# A nanobody against a PLAT domain-containing protein

The binder covers a patch of strands and loops on a PLAT domain-containing protein from Pseudomonadota, where hydrophobic side chains lie near arginines.

Target sequence: MHKQNKTNVFATSLLALMVLNTADADEVQILAADVENSGGNRWSVNVTLQHDDTGWDHYADNWRVVDGEGSTLGERVLLHPHVDEQPFTRGLGGVVVPEGMTMVYIEAHDSVHGWTPKRLDVDLSKATGGRLRVEAE

Starting nanobody: EVQLVESGGGLVQPGGSLTLSCAASGFTVSSYAIAWYRQAPGKKRELVAAILVNGRAYYMDSVKGRFTISRDNAKNSVYLQMNSLRAEDTAVYYCARLDFSDDEILSWGQGTLVTVSS

Co-folded model of the target and the binder:
Amino acid sequence: MHKQNKTNVFATSLLALMVLNTADADEVQILAADVENSGGNRWSVNVTLQHDDTGWDHYADNWRVVDGEGSTLGERVLLHPHVDEQPFTRGLGGVVVPEGMTMVYIEAHDSVHGWTPKRLDVDLSKATGGRLRVEAE
Amino acid sequence: EVQLVESGGGLVQPGGSLTLSCAASGFTVSSYAIAWYRQAPGKKRELVAAILVNGRAYYMDSVKGRFTISRDNAKNSVYLQMNSLRAEDTAVYYCARLDFSDDEILSWGQGTLVTVSS
């Protein structure tokens, strides 16, 4: 029994198959997001990533804030490999979150594998004093 | 005032060559990473090549071996030598001053148009 659905993560198993579900060194890990309301429906978002960047051939090159339908609310380009700076944090200001929307999601991208399937859920309704920190489990 | 002024764009046939220049003023070009970006119609602006403070150069895969970035500190300028040009190299080319420590673009030039027409 093997899964097509990569959401999956039995480690398998039971069974050991060489199909690894690895949120491991090759996948960009989204460790945390720090968000702060900067007035009205605008937010500053600081995202902490970990990835075994090796150079221009393979590195974390982007992260984004998306809504529940996958529409991009903000995108942060990462200009270069961060081989020795791991983990690292970069921010994006002025992210507009439509009024009434409380759930946003962080997704990360690397130059070889594209957008990672795992994302970090950010429930803005939990902000206290306009601030919230969310860590990956 | 910080300025980056690109020049050298033009119309060229496939297989031809151009040299783009980026003249910097208001800062010392060797104190920053300087990059060339390009934007084709209907596409996002993309990194083409960068030269770091230490002089190391980086290139996107599609231009490696065809493009060379260089810096002349005496003229406070950065150049992009473009050889073996292809139609897909058609774009507006922008020079940018970068802050690598924060992944920020600090300033842009106005751009110079390169058209490769078959």
């Amino acid at each position: 029994m093997h899964k097509q659905n990569k959401t999956n993560v039995f480690a398998t198993s039971l069974l050991a198959l060489m199909v690894l579900n690895t949120a491991d060194a090759d996948e960009v890990q989204i460790l945390a997001a720090d968000v702060e309301n900067s007035g009205g429906n605008r937010w500053s978002v600081n995202v902490t990533l970990q990835h075994d960047d090796t150079g221009w051939d393979h590195y974390a090159d982007n992260w984004r804030v998306v809504d529940g339908e996958g529409s991009t609310l903000g995108e942060r380009v990462l200009l270069h490999p961060h081989v020795d700076e791991q983990p690292f944090t970069r921010g994006l200001g002025g992210v507009v979150v439509p009024e009434g929307m409380t759930m946003v999601y962080i997704e990360a991208h690397d130059s070889v594998h594209g957008w990672t399937p795992k994302r970090l859920d950010v429930d803005l309704s939990k902000a206290t004093g306009g601030r919230l920190r969310v860590e990956a489990e | 005032e910080v300025q980056l002024v690109e020049s050298g764009g033009g119309l060229v046939q496939p297989g031809g060559s151009l040299t783009l220049s980026c003249a910097a003023s208001g800062f010392t070009v060797s104190s920053y990473a300087i990059a060339w970006y390009r934007q084709a119609p209907g596409k996002k602006r993309e990194l083409v090549a960068a030269i770091l403070v230490n002089g190391r150069a980086y290139y996107m895969d599609s231009v490696k071996g065809r493009f060379t970035i260089s810096r002349d500190n005496a003229k406070n300028s950065v150049y992009l030598q473009m050889n073996s040009l292809r139609a897909e190299d058609t774009a507006v080319y922008y020079c940018a001053r970068l802050d690598f420590s924060d992944d920020e673009i600090l300033s842009w030039g106005q751009g110079t148009l390169v058209t490769v027409s078959s």

Numbering runs sequentially along each chain. Initially, the binder's CDR3 loop meets target W56, R76, L78, L79, H80, H82 and R90, while CDR2 also touches W56. All structures are modeled, and the binding effects estimated from them await experimental testing. Each step changes the baseline, the best design so far.

## Y to K at position 58, D to E at position 103

What follows from losing a CDR2 ring while lengthening a CDR3 acid?

Predicted binding is weaker, so the baseline stays. Binder Y58 rested against target W56, and binder D103 formed a salt bridge with target R90. The variant has no reliable pose to show which change matters.

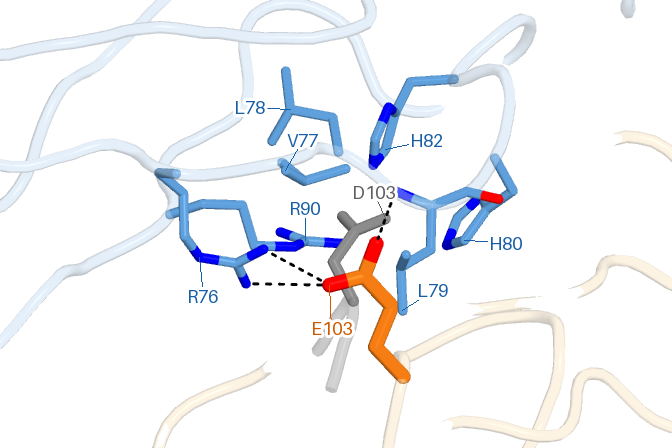
D (gray) to E (orange) at position 103, with target residues including R76, L79 and R90 in blue. Throughout, dashed lines are the polar contacts of just the one model drawn; the text goes by what most predictions agree on, which may be fewer bonds.

## F to S at position 100, I to F at position 105

Can CDR3 give up one phenylalanine and take another elsewhere?

The pair ranks worse and is dropped. Binder F100 lay against target W56 and H80, and binder I105 against target L79. Both contacts may be disturbed, though the new placement is uncertain.

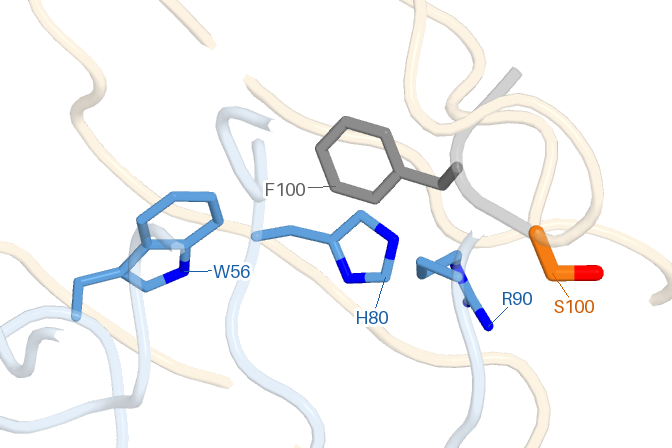
F to S at position 100, with target W56, H80 and R90.

## L to I at position 98, I to E at position 105

How does CDR3 take a reshaped hydrophobic residue and an added charge?

This step is expected to hurt and is discarded. Both original residues touched target L79. Glutamate may suit that nonpolar neighbor poorly, but no dependable pose confirms it.

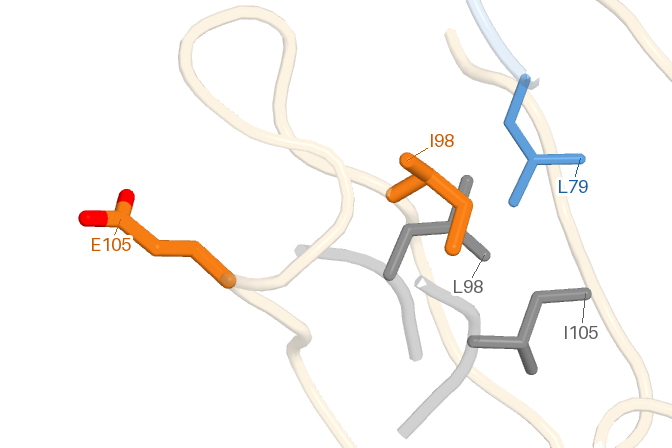
L to I at position 98 and I to E at position 105, with target L79.

## F to N at position 100, S to D at position 101

What if CDR3 becomes more polar and acidic?

The variant ranks better and becomes the baseline. Binder N100 only grazes target H80, giving up phenylalanine's packing, while position 101 keeps its backbone hydrogen bond to target R90.

The pose shifts: binder L47 gains target V77, and binder A50 and L52 gain target L79. Binder Y58 leaves target W56, binder L98 loses its packing against L79, and binder D103 loses its backbone bond to target R76. The new hydrophobic contacts may outweigh these losses, though neither change can be credited alone.

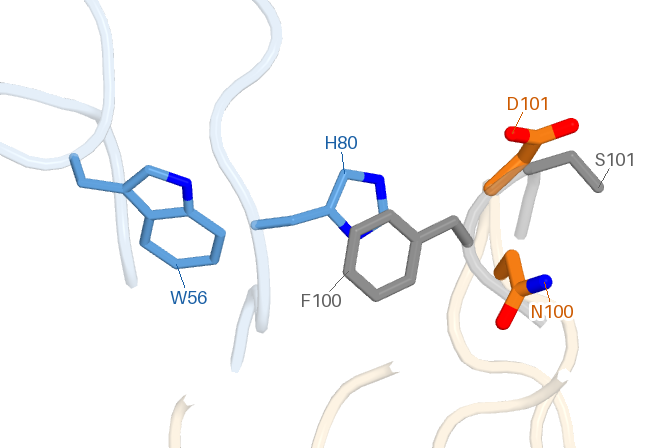
F to N at position 100 and S to D at position 101, with target W56 and H80.

## Y to W at position 58, D to E at position 103

How do a larger ring and a longer acid fare together?

Predicted binding is stronger, and both changes are kept. Binder W58 covers target V77 and L79, as tyrosine did in the shifted pose. Binder E103 retains aspartate's contacts with L79 and adds a salt bridge to target R76, plausibly through its longer reach. Its earlier appearance involved a different companion change and baseline.

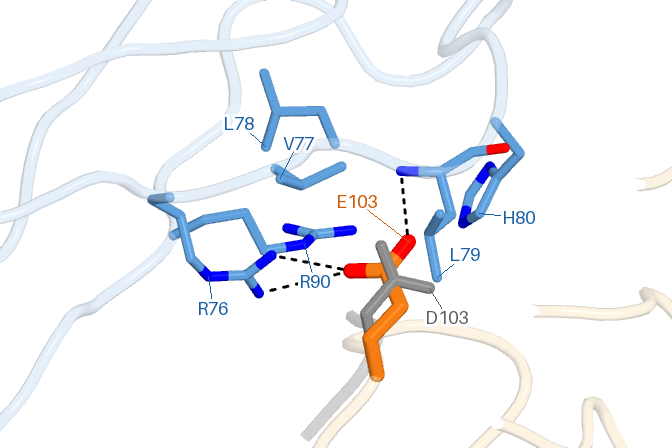
D to E at position 103, with target R76, L79 and H80.

## R to K at position 56, E to D at position 103

Do two swaps that preserve charge matter?

The design ranks far worse and is set aside. Binder K56 still touches target W56. Binder D103 bonds to target H80 but lacks the bridge to R76, and binder D101 loses its backbone bond to H80. Charge alone seems insufficient without the reach.

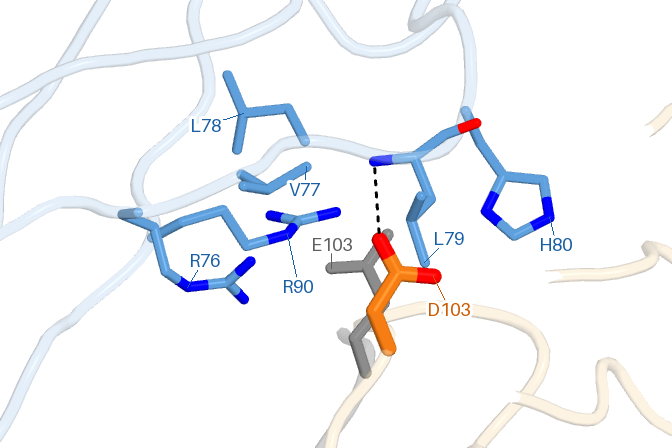
E to D at position 103, with target R76, L79 and H80.

## L to R at position 52, D to L at position 101, D to E at position 102

What comes of redistributing charge across both loops?

By the model, binding is far less likely, so the baseline holds. Binder L52 touched target W56 and L79, while binder D101 and D102 made backbone hydrogen bonds. Arginine may fit the hydrophobic patch badly, but no reliable pose emerges.

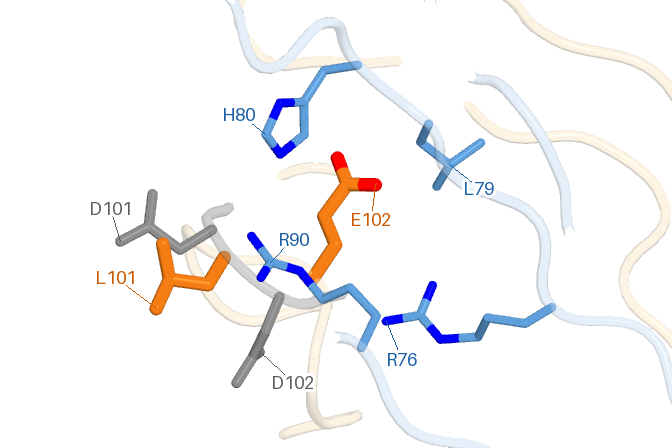
D to L at position 101 and D to E at position 102, overlaid on the earlier pose with target R76, H80 and R90.

## L to W at position 52, E to S at position 103

Can more bulk in CDR2 accompany less in CDR3?

This variant is expected to be a much weaker binder and is dropped. Its placement is unresolved. Serine cannot reproduce glutamate's salt bridge to target R76, and tryptophan might crowd target W56 and L79.

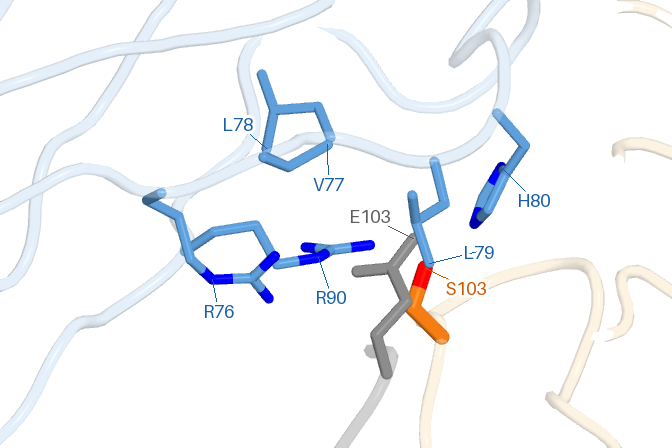
E to S at position 103, with target R76, L79 and H80.

## N to R at position 54, E to L at position 103

What happens when the binder gains a base and loses an acid?

Predicted binding is far weaker, leaving the baseline unchanged. Binder N54 only brushed target W56, whereas binder E103 paired with target R76. Losing that pairing is a plausible cause, although the model settles on no pose.

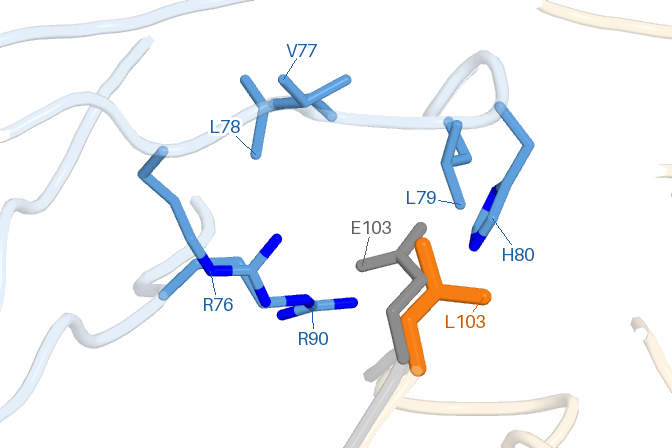
E to L at position 103, overlaid on the earlier pose with target R76, L79 and H80.

## R to H at position 56, A to T at position 57, D to T at position 102

What do a histidine and two threonines bring?

Together they are expected to help, and all three carry forward. Binder H56 keeps the contact with target W56, binder T57 makes no lasting contact, and binder T102 keeps the backbone bond to target R76 but no longer leans on R90.

Nearby, binder D101 gains a salt bridge to target R90, and binder E103 a hydrogen bond to target H80's backbone. Removing the middle of three acids may let its neighbors settle, but no change is isolated.

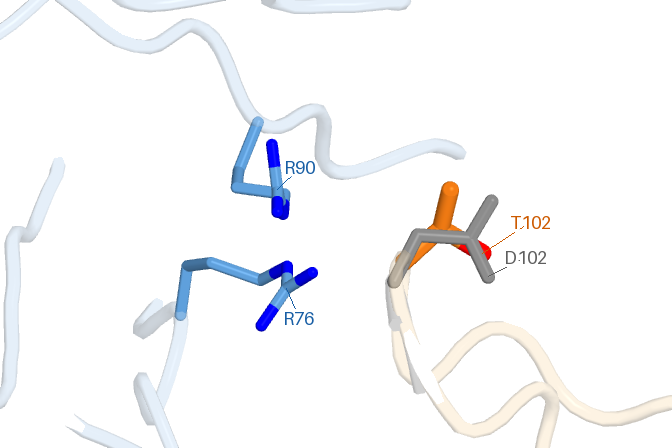
D to T at position 102, with target R76 and R90.

## W to R at position 58, E to D at position 103

How does arginine compare with tryptophan, alongside a shorter acid?

The pair ranks worse and is not kept. Binder R58 still meets target V77 and L79 and adds hydrogen bonds to target Y59, D61 and L78. Binder D103 bridges target R76 and R90 but loses the bonds to L79 and H80, while binder D101 loses its salt bridge. The new polar contacts apparently fail to compensate.

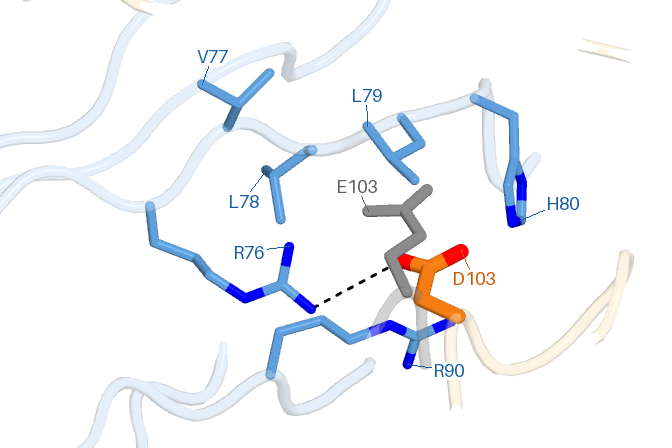
E to D at position 103, with target R76, L79, H80 and R90.

## H to W at position 56, D to N at position 101

What results from enlarging a ring and neutralizing an acid?

The model makes binding much less likely, and the baseline remains. The new tryptophan touches target W56 and H80 in a shifted pose. Binder N101 scarcely reaches target R90, and binder E103 loses its bonds to the target backbone, losses that may explain the decline.

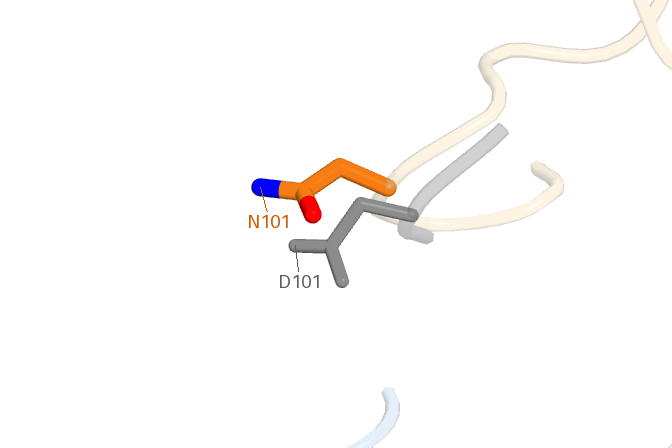
D to N at position 101, with the old binder overlaid on the new pose and no target residue close enough to draw.

## N to T at position 54, L to T at position 98

Do residues at the interface's fringe matter?

These changes are expected to hurt greatly and are discarded. Binder position 54 still brushes target W56, and position 98 loses a faint touch on target L79. That hardly explains the outcome, though binder E103 also loosens its hold on target H80, suggesting an indirect effect.

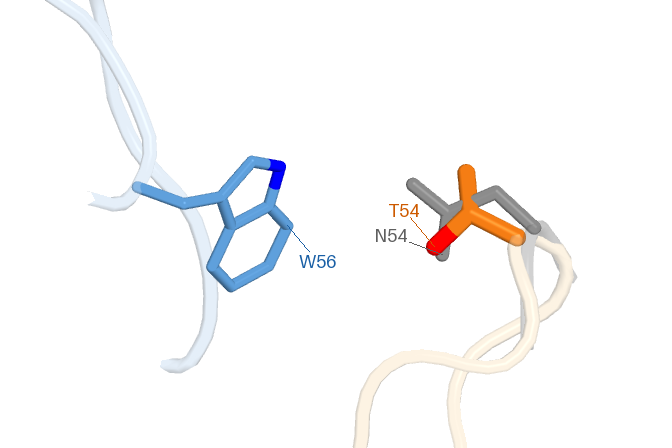
N to T at position 54, with target W56.

## D to E at position 101, E to K at position 103

What if one acid lengthens and the other becomes a base?

The variant ranks far worse and is dropped. The original acids paired with target R90 and R76, respectively. Those arginines could repel lysine, though there is no trustworthy pose to check.

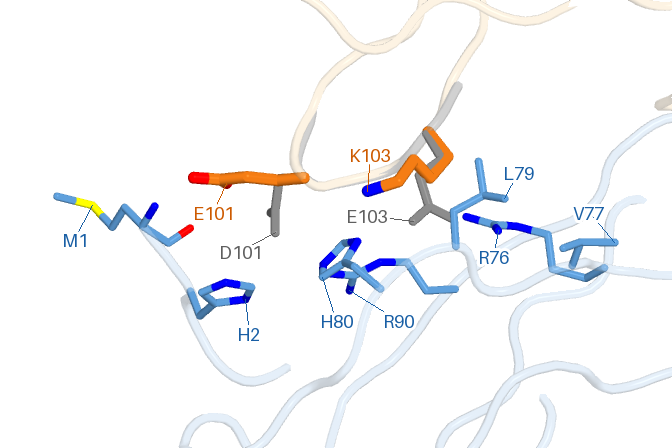
D to E at position 101 and E to K at position 103, overlaid on the earlier pose with target R76, H80 and R90.

## L to F at position 52, E to G at position 103

How does adding a ring combine with removing a side chain?

Predicted binding is much weaker, so neither change stays. In a different pose, binder F52 contacts target W56, V77 and L79, but binder G103 only skims target R76 and L79. Extra packing seemingly cannot replace glutamate's polar network.

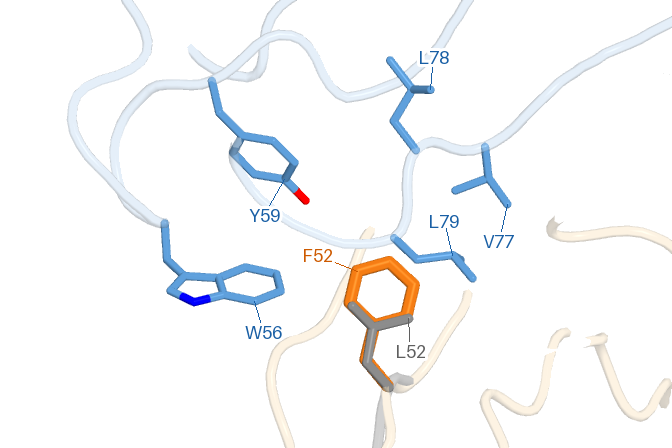
L to F at position 52, with the old binder overlaid on the new pose beside target W56, V77 and L79.

## H to V at position 56, T to E at position 102

What follows from a valine in CDR2 and another acid in CDR3?

A far weaker binder is expected, and the baseline stands. Both positions keep their contacts, with target W56 and R76 respectively. Binder D101, however, loses its bridge to target R90 while also escaping the like charge of target E85. An acid at position 102 may disturb its neighbor.

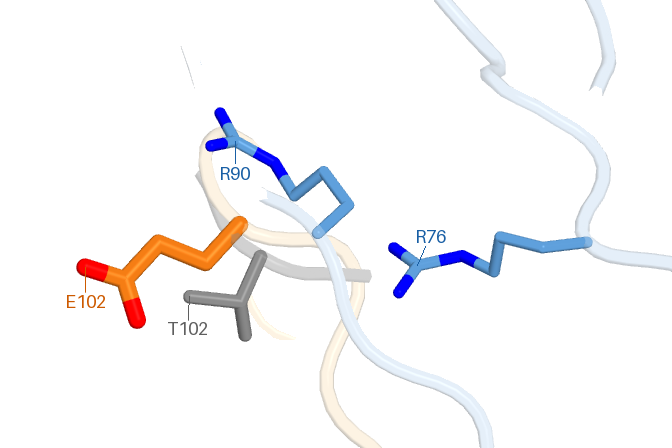
T to E at position 102, with target R76 and R90.

## The resulting design

The best design comes from the tenth step and ranks far better than the start, with a confidently predicted interface. It carries H56, T57, W58, N100, D101, T102 and E103.

Final sequence: EVQLVESGGGLVQPGGSLTLSCAASGFTVSSYAIAWYRQAPGKKRELVAAILVNGHTWYMDSVKGRFTISRDNAKNSVYLQMNSLRAEDTAVYYCARLDNDTEEILSWGQGTLVTVSS

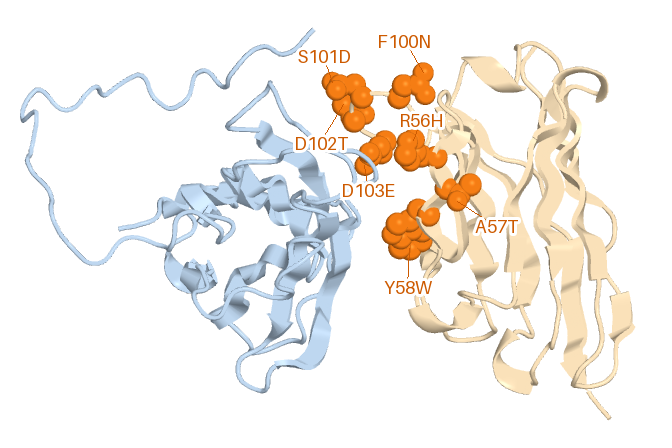
The final complex, with the target pale blue, the binder pale orange and changed side chains as orange spheres.

## What this target wants

The predictions favor hydrophobic cover for target W56, V77 and L79, supplied by binder L47, A50, L52 and W58, with the ring of H56 alongside. Framework K44 adds a hydrogen bond to target L73's backbone.

In CDR3, they favor aspartate at 101 for target R90, a neutral threonine at 102, and glutamate at 103, long enough to join target R76 to contacts with the backbone of L79 and H80.

In this pose, they discourage shortening, neutralizing or reversing binder E103, removing the charge at 101, and placing bulky or charged residues at 52. Even fringe positions 54 and 98 deserve caution. Because every step combines changes, these individual preferences remain inferences.